Q: The site is a largely helical face of a Mucilaginibacter protein, annotated as a transposase IS200-like domain-containing protein. It mixes charged side chains, small polar ones and a few aromatic rings, so a binder must pack against it while compensating the polar groups it takes out of water.

The target sequence is: MDDIYKNKYRISPARLKGWDYGSHGLYYITICTKNRSHYFGEIEKGENETAFLNRTEIADVAESNWFSIPEFHPYVEVDSFVLMPNHLHGILFINRPDKLTWSTNKFGPQSKNLASILRGYKSSVTQYAKENAIEFVWQPRYYDHIIRNQKEYENIVGYIYNNPHNWLLNGDVIEDM

The starting design, a 72-residue minibinder, is: QLSEDDRRKRAALEQAARELAEEYGYDPDAIRVEWSKGYGVRIDVDSPDDIDDELYDEFENAVIDRYVELLR

A model of the two together, with the target as the first chain:
């Protein structure tokens, strides 16, 4: 596998001390539904032993809005993503090469950080659900992990890719990364 | 360019957010309602400090509930 972490994203491993979550970098994200309820659907076995999510309407919205994040935040790129019955995993790249170190953020829209990006995303799904009388509740907060090197990136991408198959085998298990 | 439906939604969301902002400790003038092609109309809080995520989630849910009432 090419060193996508180093070549495409140009992230130096030595700059992780004192991390500002609005800074340039790759962020691995997990967001869960309240009480692990299966609002997004169920994982089913397809042809040729494949695993797929048999999706609900709100699942389609959750995915569509995830891939729409760059329209609202042009400095963000979407990488790997998977939607599961009760959670999602995604990789976001924040492309701010002028914010490689710890700094005090300026006030206003240009100071938006990972938390603000994800609040907007979560809100957009909740708004759709309530507008359409669909029951849907997020678990508060989210999990994030700053991707620090190529090997870690490869492991996370593999985990995301294999998540539906692993669900068929082992059920509702969210691994720490 | 906003559609008529998007303008109506924007006005309702703005009203709901302003009604509830002070109850949750937010400055009504720091609240913006933004639009994007992908999301449509949504709330954003223009705050320089860290926001308590759980309190913000409660605020946002209350705002969206009120917003839906205003659209009916």
């Amino acid at each position: 596998m090419d060193d996508i972490y180093k070549n495409k994203y140009r992230i130096s491993p030595a700059r992780l001390k004192g991390w500002d979550y609005g800074s340039h970098g790759l962020y691995y994200i997990t967001i869960c539904t309240k009480n692990r309820s299966h609002y997004f659907g169920e994982i089913e076995k397809g042809e040729n032993e494949t695993a797929f999510l048999n999706r609900t309407e709100i699942a389609d919205v959750a995915e569509s809005n995830w891939f729409s994040i760059p329209e609202f935040h042009p400095y963000v790129e979407v990488d790997s993503f998977v939607l599961m019955p009760n959670h999602l995993h995604g990789i976001l790249f924040i492309n701010r090469p002028d914010k490689l170190t710890w700094s005090t953020n300026k006030f206003g829209p240009q100071s938006k950080n990972l938390a603000s990006i994800l609040r907007g995303y979560k809100s957009s799904v909740t708004q759709y659900a309530k507008e359409n009388a669909i029951e849907f509740v997020w678990q508060p907060r989210y999990y994030d992990h700053i991707i620090r090197n190529q090997k870690e990136y490869e492991n996370i991408v593999g985990y995301i890719y294999n998540n539906p198959h692993n669900w068929l085998l082992n059920g509702d298990v969210i691994e720490d990364m | 360019q906003l559609s008529e439906d998007d303008r109506r939604k924007r006005a309702a969301l703005e009203q709901a957010a302003r009604e509830l902002a002070e109850e949750y400790g937010y400055d009504p003038d720091a609240i913006r309602v933004e639009w994007s092609k992908g999301y449509g109309v949504r709330i954003d809080v223009d705050s320089p400090d860290d926001i308590d995520d759980e309190l913000y989630d409660e605020f946002e849910n209350a705002v969206i509930d009120r917003y839906v009432e205003l659209l009916r």

How do they meet?

A: Every structure and outcome here is computed, with no experiment behind it. The binder's second helix lies along target R119, S123 and K130, while a loop carrying binder Y39 sits by target F72. Each round edits the best design so far, called the parent.

Q: Round 1 is E60→Y, in the binder's second helix. Is predicted binding up, down or flat?

A: Flat. Glutamate hydrogen-bonds to target S123 and packs against it. Tyrosine bonds to that residue's backbone and reaches target T126 and Q127 too, but the wider reach brings no net gain. The parent stays.

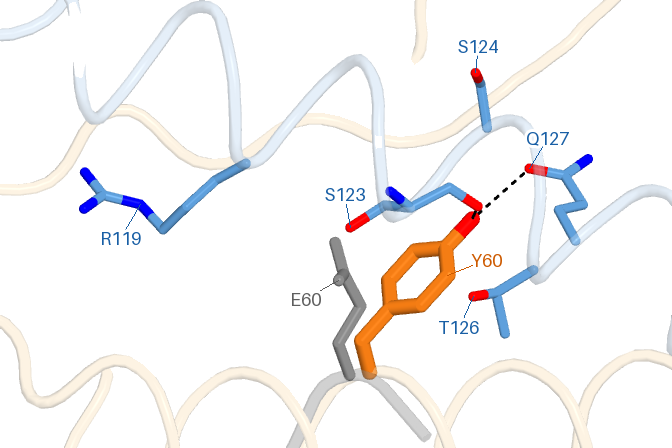
E60→Y near target S123, T126 and Q127, with the old side chain gray, the new one orange and target residues blue. Throughout, dashed lines are the polar contacts of just the one model drawn; the description keeps to bonds found in a majority of the models.

Q: If the loop edit D46→I is made, does binding suffer?

A: No, it is predicted to hold steady. Aspartate only grazes target G108 and P109, so little is lost when isoleucine finds no lasting partner. Binder K37 gains a backbone hydrogen bond to target E71, but the edit is not kept.

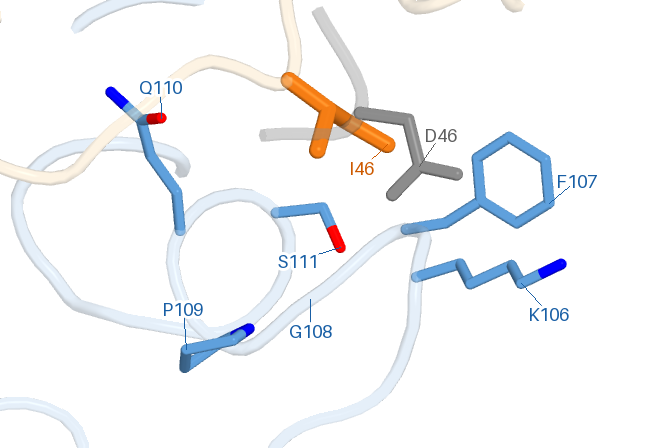
D46→I near target F107, G108 and P109.

Q: Is R32→V/Y39→R, in the first strand and the following loop, a stronger binder?

A: No, it is modelled to bind about as well. Binder R32 hardly touches the target, and valine makes no steady contact. Y39 packs among target N65, S68, I69, F72 and S124. Arginine keeps S68 and F72, adding hydrogen bonds to target S64 and S68 and a salt bridge to E71. The pose shifts, and binder V41 loses its backbone bond to target Q127. Gains may offset losses, and the parent stands.

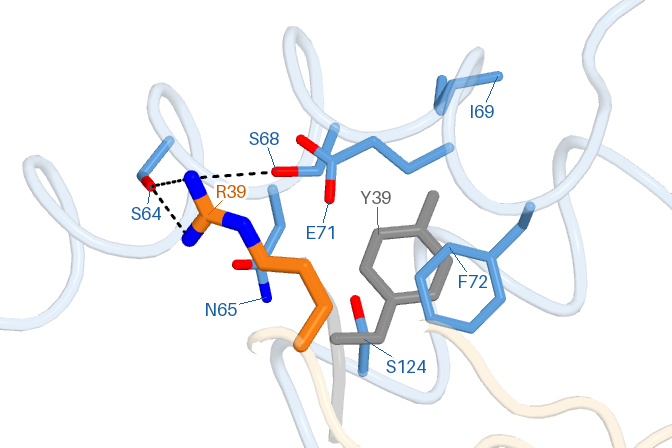
Y39→R beside target S64, S68, E71 and F72.

Q: Should I prioritize Y39→W/E54→Q?

A: No particular reason; predicted binding is unchanged, so neither is kept. The larger ring reaches target G120 and Y121 and hydrogen-bonds to the backbone of N65. In the second helix, neutral glutamine gives up binder E54's salt bridge to target R141. The effects may cancel, or both may be small.

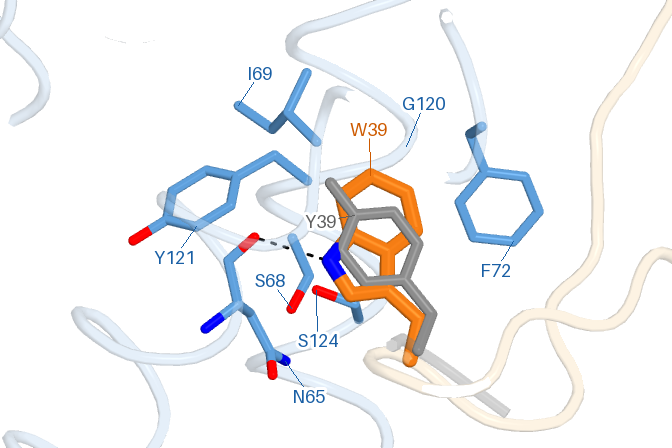
Y39→W among target N65, F72, G120 and Y121.

Q: Does D44→P/I51→L, in the second strand and the loop beyond, help or hurt?

A: It hurts, in the prediction, and is dropped. Binder D44's faint contact with target S116 disappears, as do I51's packing on target R119 and E60's on S123. Proline lacks a backbone NH and may distort the strand, but the pair does not isolate a cause.

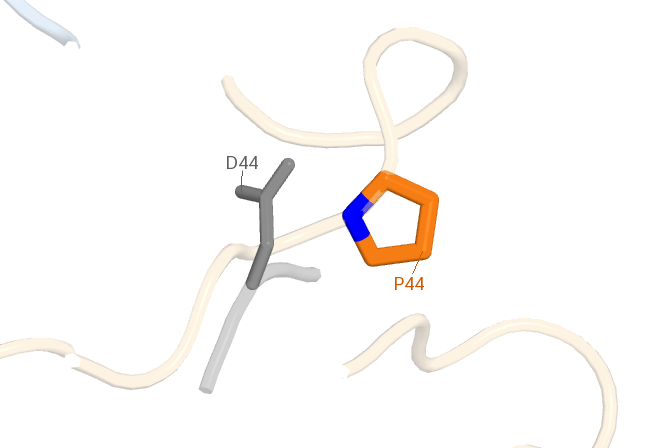
D44→P, with the old binder laid onto the new pose and no target residue close enough to draw.

Q: Up, down or flat for R42→K/E60→Q?

A: Flat, as computed. In the second strand, lysine packs on target F72 and G120 as arginine does. Glutamine still rests on target S123 but moves its hydrogen bond to the backbone of R119, and binder D57 gains a salt bridge to target K122. These similar side chains seem to do similar work. The parent is unchanged.

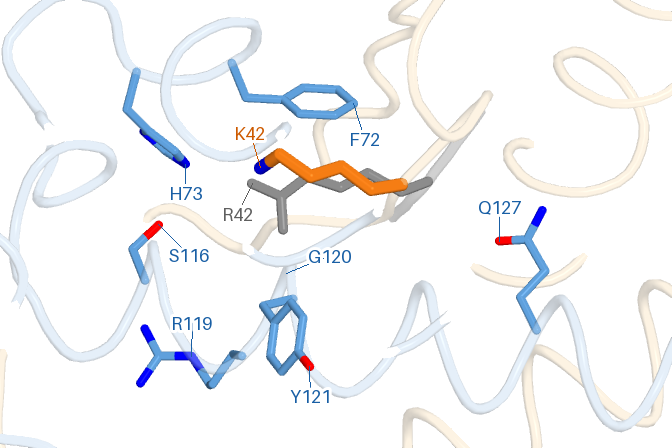
R42→K near target F72 and G120.

Q: Would binding suffer with V41→A/I64→F, in the second strand and second helix?

A: No, it is expected to hold steady. Phenylalanine covers the same target T126, Q127 and K130 as isoleucine. Alanine loses valine's backbone hydrogen bond to Q127, and binder R42 comes off target F72. The pair is not carried forward.

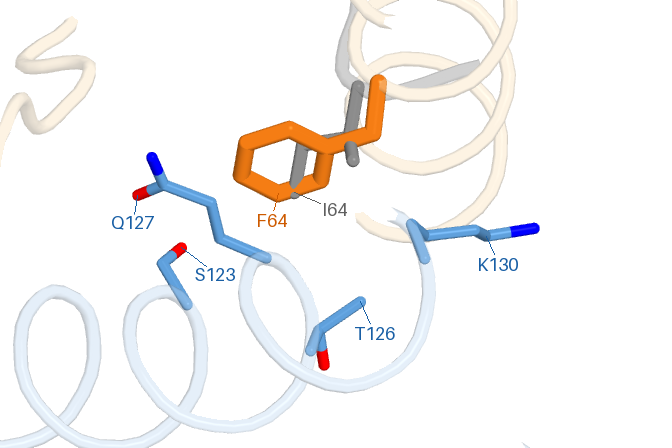
I64→F against target T126, Q127 and K130.

Q: Is I64→F alone a stronger binder?

A: Yes, it is predicted stronger and becomes the parent. Its partners remain target T126, Q127 and K130, so the broad ring probably covers their nonpolar carbons better: even lysine offers a hydrocarbon stem to pack on. This suggests that V41→A masks the gain in the previous round.

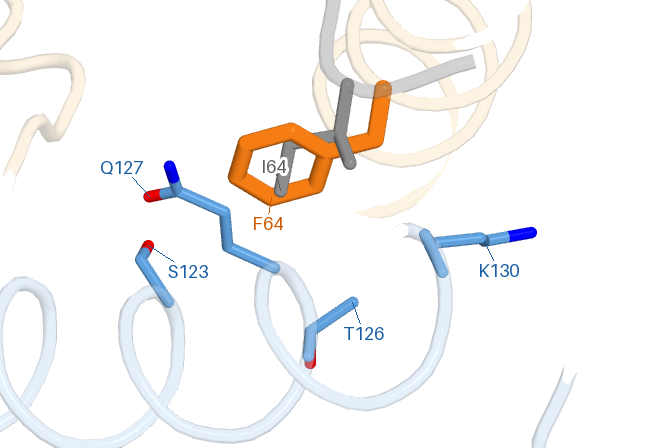
I64→F with target S123, T126, Q127 and K130.

Q: Should I prioritize I43→L/I51→L, in the second strand and the loop beyond?

A: Yes, predicted binding rises, and both edits enter the parent. Binder L43 brushes target S123 and Q127, where isoleucine has no steady contact, while L51 eases away from target R119. The gains lie between them: binder D46 forms a salt bridge with target K112, and binder S47 packs on A115 and makes a backbone hydrogen bond with S116. Moving the side-chain branches may let this loop settle, though the round cannot divide the credit.

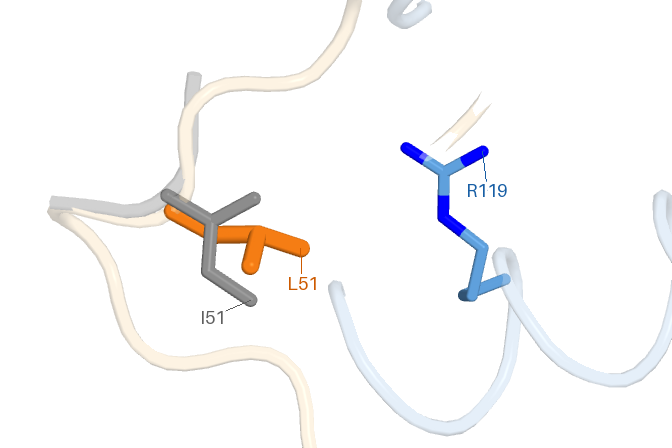
I51→L beside target R119.

Q: Does D46→W help or hurt?

A: It hurts the modelled binding badly and is dropped. Tryptophan packs on target G108, P109 and Q110 but forfeits the K112 salt bridge. Binder S47 loses target A115 and S116, and binder Y39 loses packing that the parent has on target Y121. Aspartate is dispensable in round 2, but now appears to help anchor the loop.

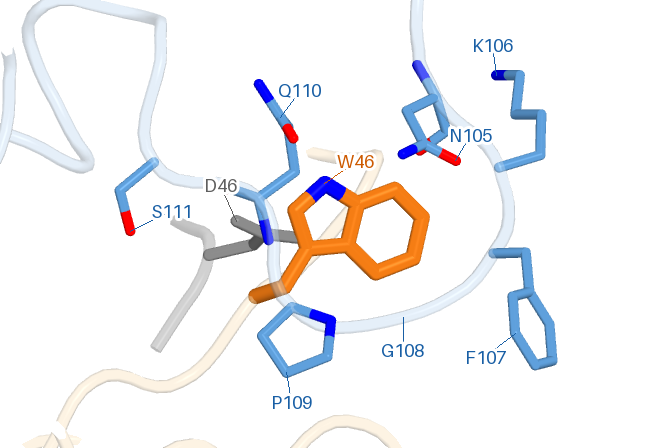
D46→W beside target G108, P109 and Q110.

Q: Is binding up, down or flat after the loop edits S36→R/P48→D?

A: Down, by prediction, so the parent stays. Arginine packs on target F72 just as serine does, and neither residue at binder position 48 holds a steady contact in this setting. The same S47 and Y39 contacts vanish. Removing proline may loosen the loop, but arginine could also be responsible.

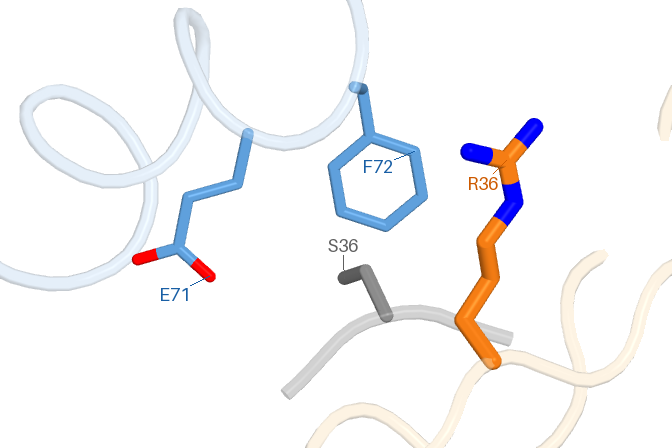
S36→R near target E71 and F72.

Q: If K9→R/E60→Y is made, one edit in each helix, does binding suffer?

A: Yes, predicted binding falls steeply, and the pair is discarded. Arginine turns a faint contact with target E131 into a salt bridge. Tyrosine packs on target S123 and T126 but lacks glutamate's hydrogen bond. Despite other gains along the second helix, binder S47's contacts and Y39's packing on target Y121 go. E60→Y is neutral in round 1, so the cause could be arginine, the changed parent or their combination.

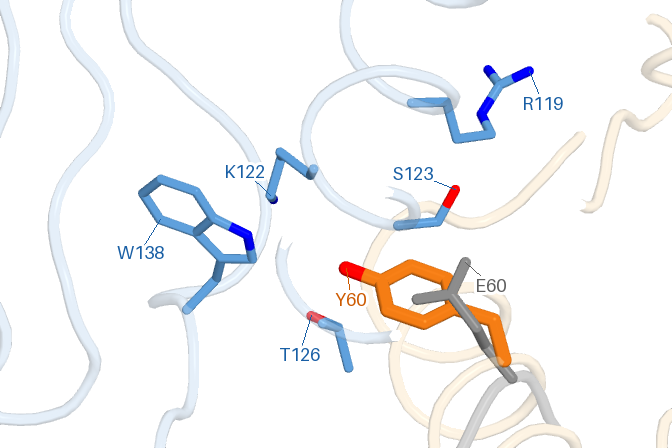
E60→Y near target S123 and T126.

Q: Is the loop variant V45→L a stronger binder?

A: No, it is computed to be weaker and is not kept. Valine skims target S116, and leucine skims R119 instead. Binder S47 leaves target A115, and binder Y39 leaves Y121. The longer side chain may nudge the loop out of place.

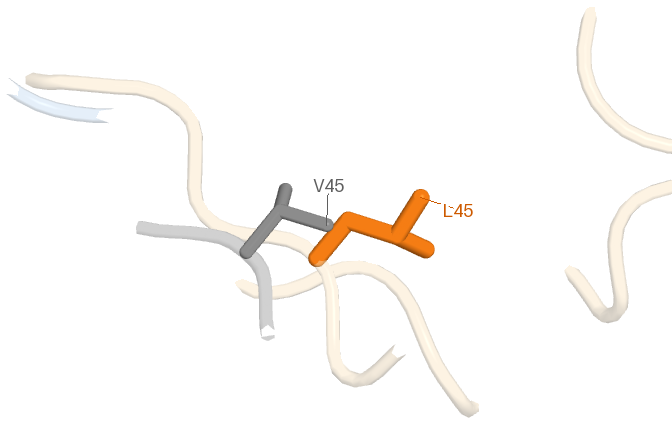
V45→L, with no target residue close enough to draw.

Q: Should I prioritize D53→Y/Y56→W, both in the second helix?

A: No, deprioritize it; predicted binding drops sharply. Tyrosine keeps aspartate's packing on target R141 but cannot replace its salt bridge to R119. Tryptophan packs on R119 as Y56 does. Binder D44 picks up a bridge to R119, while the D46 and S47 contacts break. Lost charge and added bulk are both plausible causes, and the parent stands.

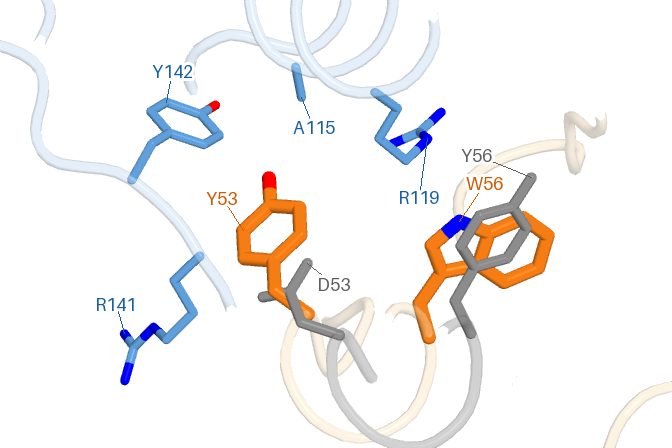
D53→Y/Y56→W around target R119 and R141.

Q: Does the loop pair S36→R/D50→P help or hurt?

A: It hurts in the model and is set aside. Arginine again keeps target F72, and proline reaches target F107, where aspartate has no steady partner. However, the pose shifts, binder Y39 loses target Y121 and S124, and binder S47 loses A115. Either edit could be responsible.

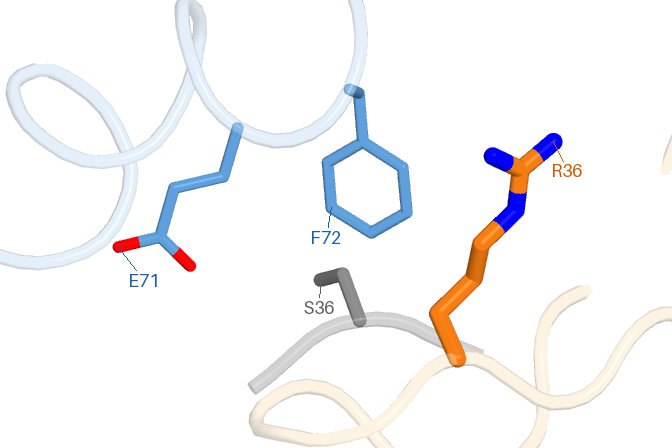
S36→R beside target E71 and F72.

Q: Up, down or flat for the reversion L51→I?

A: Predicted binding is down, so leucine stays. Isoleucine packs on target R119 again, yet binder S47's contacts and Y39's packing on target Y121 disappear. This isolates a benefit of leucine in this parent, probably through loop shape. Round 5 shows that it does not guarantee a gain alongside other edits.

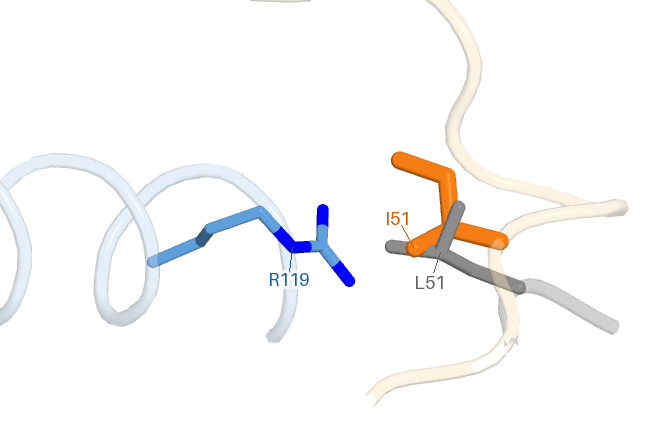
L51→I beside target R119.

Q: Would binding suffer with V41→A alone?

A: Yes, the predicted loss is large, and valine stays. The backbone hydrogen bond to target Q127 survives, so the local contact does not explain it. Binder S47 again loses its hold, and Y39 leaves target Y121. Valine favors strands and may brace the flanking loops, which also fits round 7.

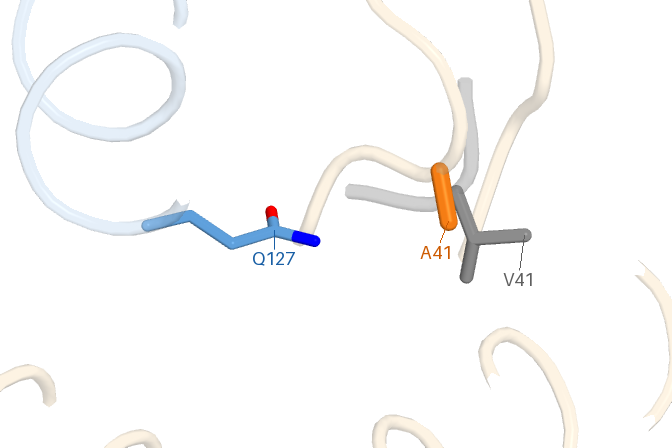
V41→A beside target Q127.

Q: Is S36→R/F64→L a stronger binder?

A: No, it is predicted weaker and is dropped. Both positions keep their partners, and binder R42 gains target G120, but binder Y39 loses target Y121, S124 and its hydrogen bond to the N65 backbone. Losing the ring at 64 plausibly costs something, given round 8. S36→R appears in three weaker variants, though never alone.

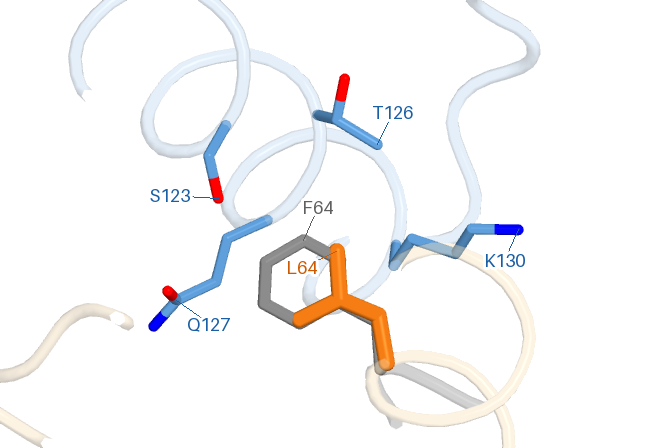
F64→L against target T126, Q127 and K130.

Q: Which design is best overall?

A: The parent carrying I43→L/I51→L/I64→F. It is predicted to bind far better than the start, with a confidently modelled interface.

Its sequence is: QLSEDDRRKRAALEQAARELAEEYGYDPDAIRVEWSKGYGVRLDVDSPDDLDDELYDEFENAVFDRYVELLR

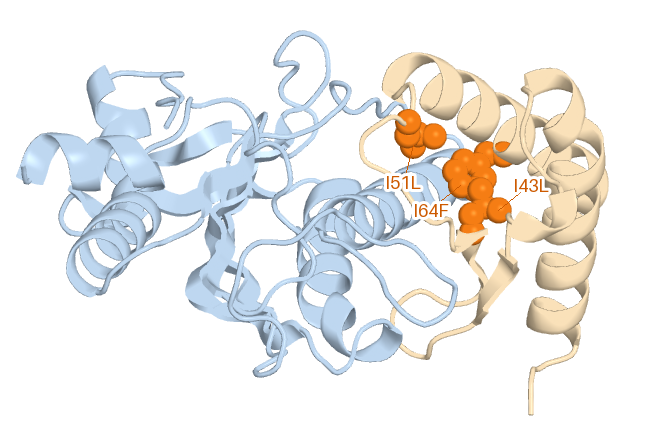
The whole final complex, with the target pale blue, the binder pale orange and side chains that differ from the start as orange spheres.

Q: What does this target want from a binder?

A: The predictions favor an aromatic ring at binder position 64, over target T126, Q127 and K130. They also favor keeping a large side chain at 39, near target F72, where tyrosine, tryptophan and arginine perform similarly in early variants.

Acidic binder residues meet the target's positive charges: D44 and D46 pair with K112, D49 with R15, D53 and D57 with R119, E54 with R141, and D65 with K130, though not all are tested individually. Binder position 60 carries a hydrogen-bonding side chain at target S123.

Shape behind the interface matters too. The models favor valine at binder positions 41 and 45 and leucine at 51, alongside L43, apparently to seat binder S47 on target A115 and S116. They disfavor shrinking V41, lengthening V45 or replacing D46 with a bulky ring. Pairs that put aromatics at 53 and 56, proline at 44 or 50, or arginine at 36 also fare worse, with the blame unresolved. Above all, avoid gaining one contact at the cost of the loop contacts around S47 and Y39.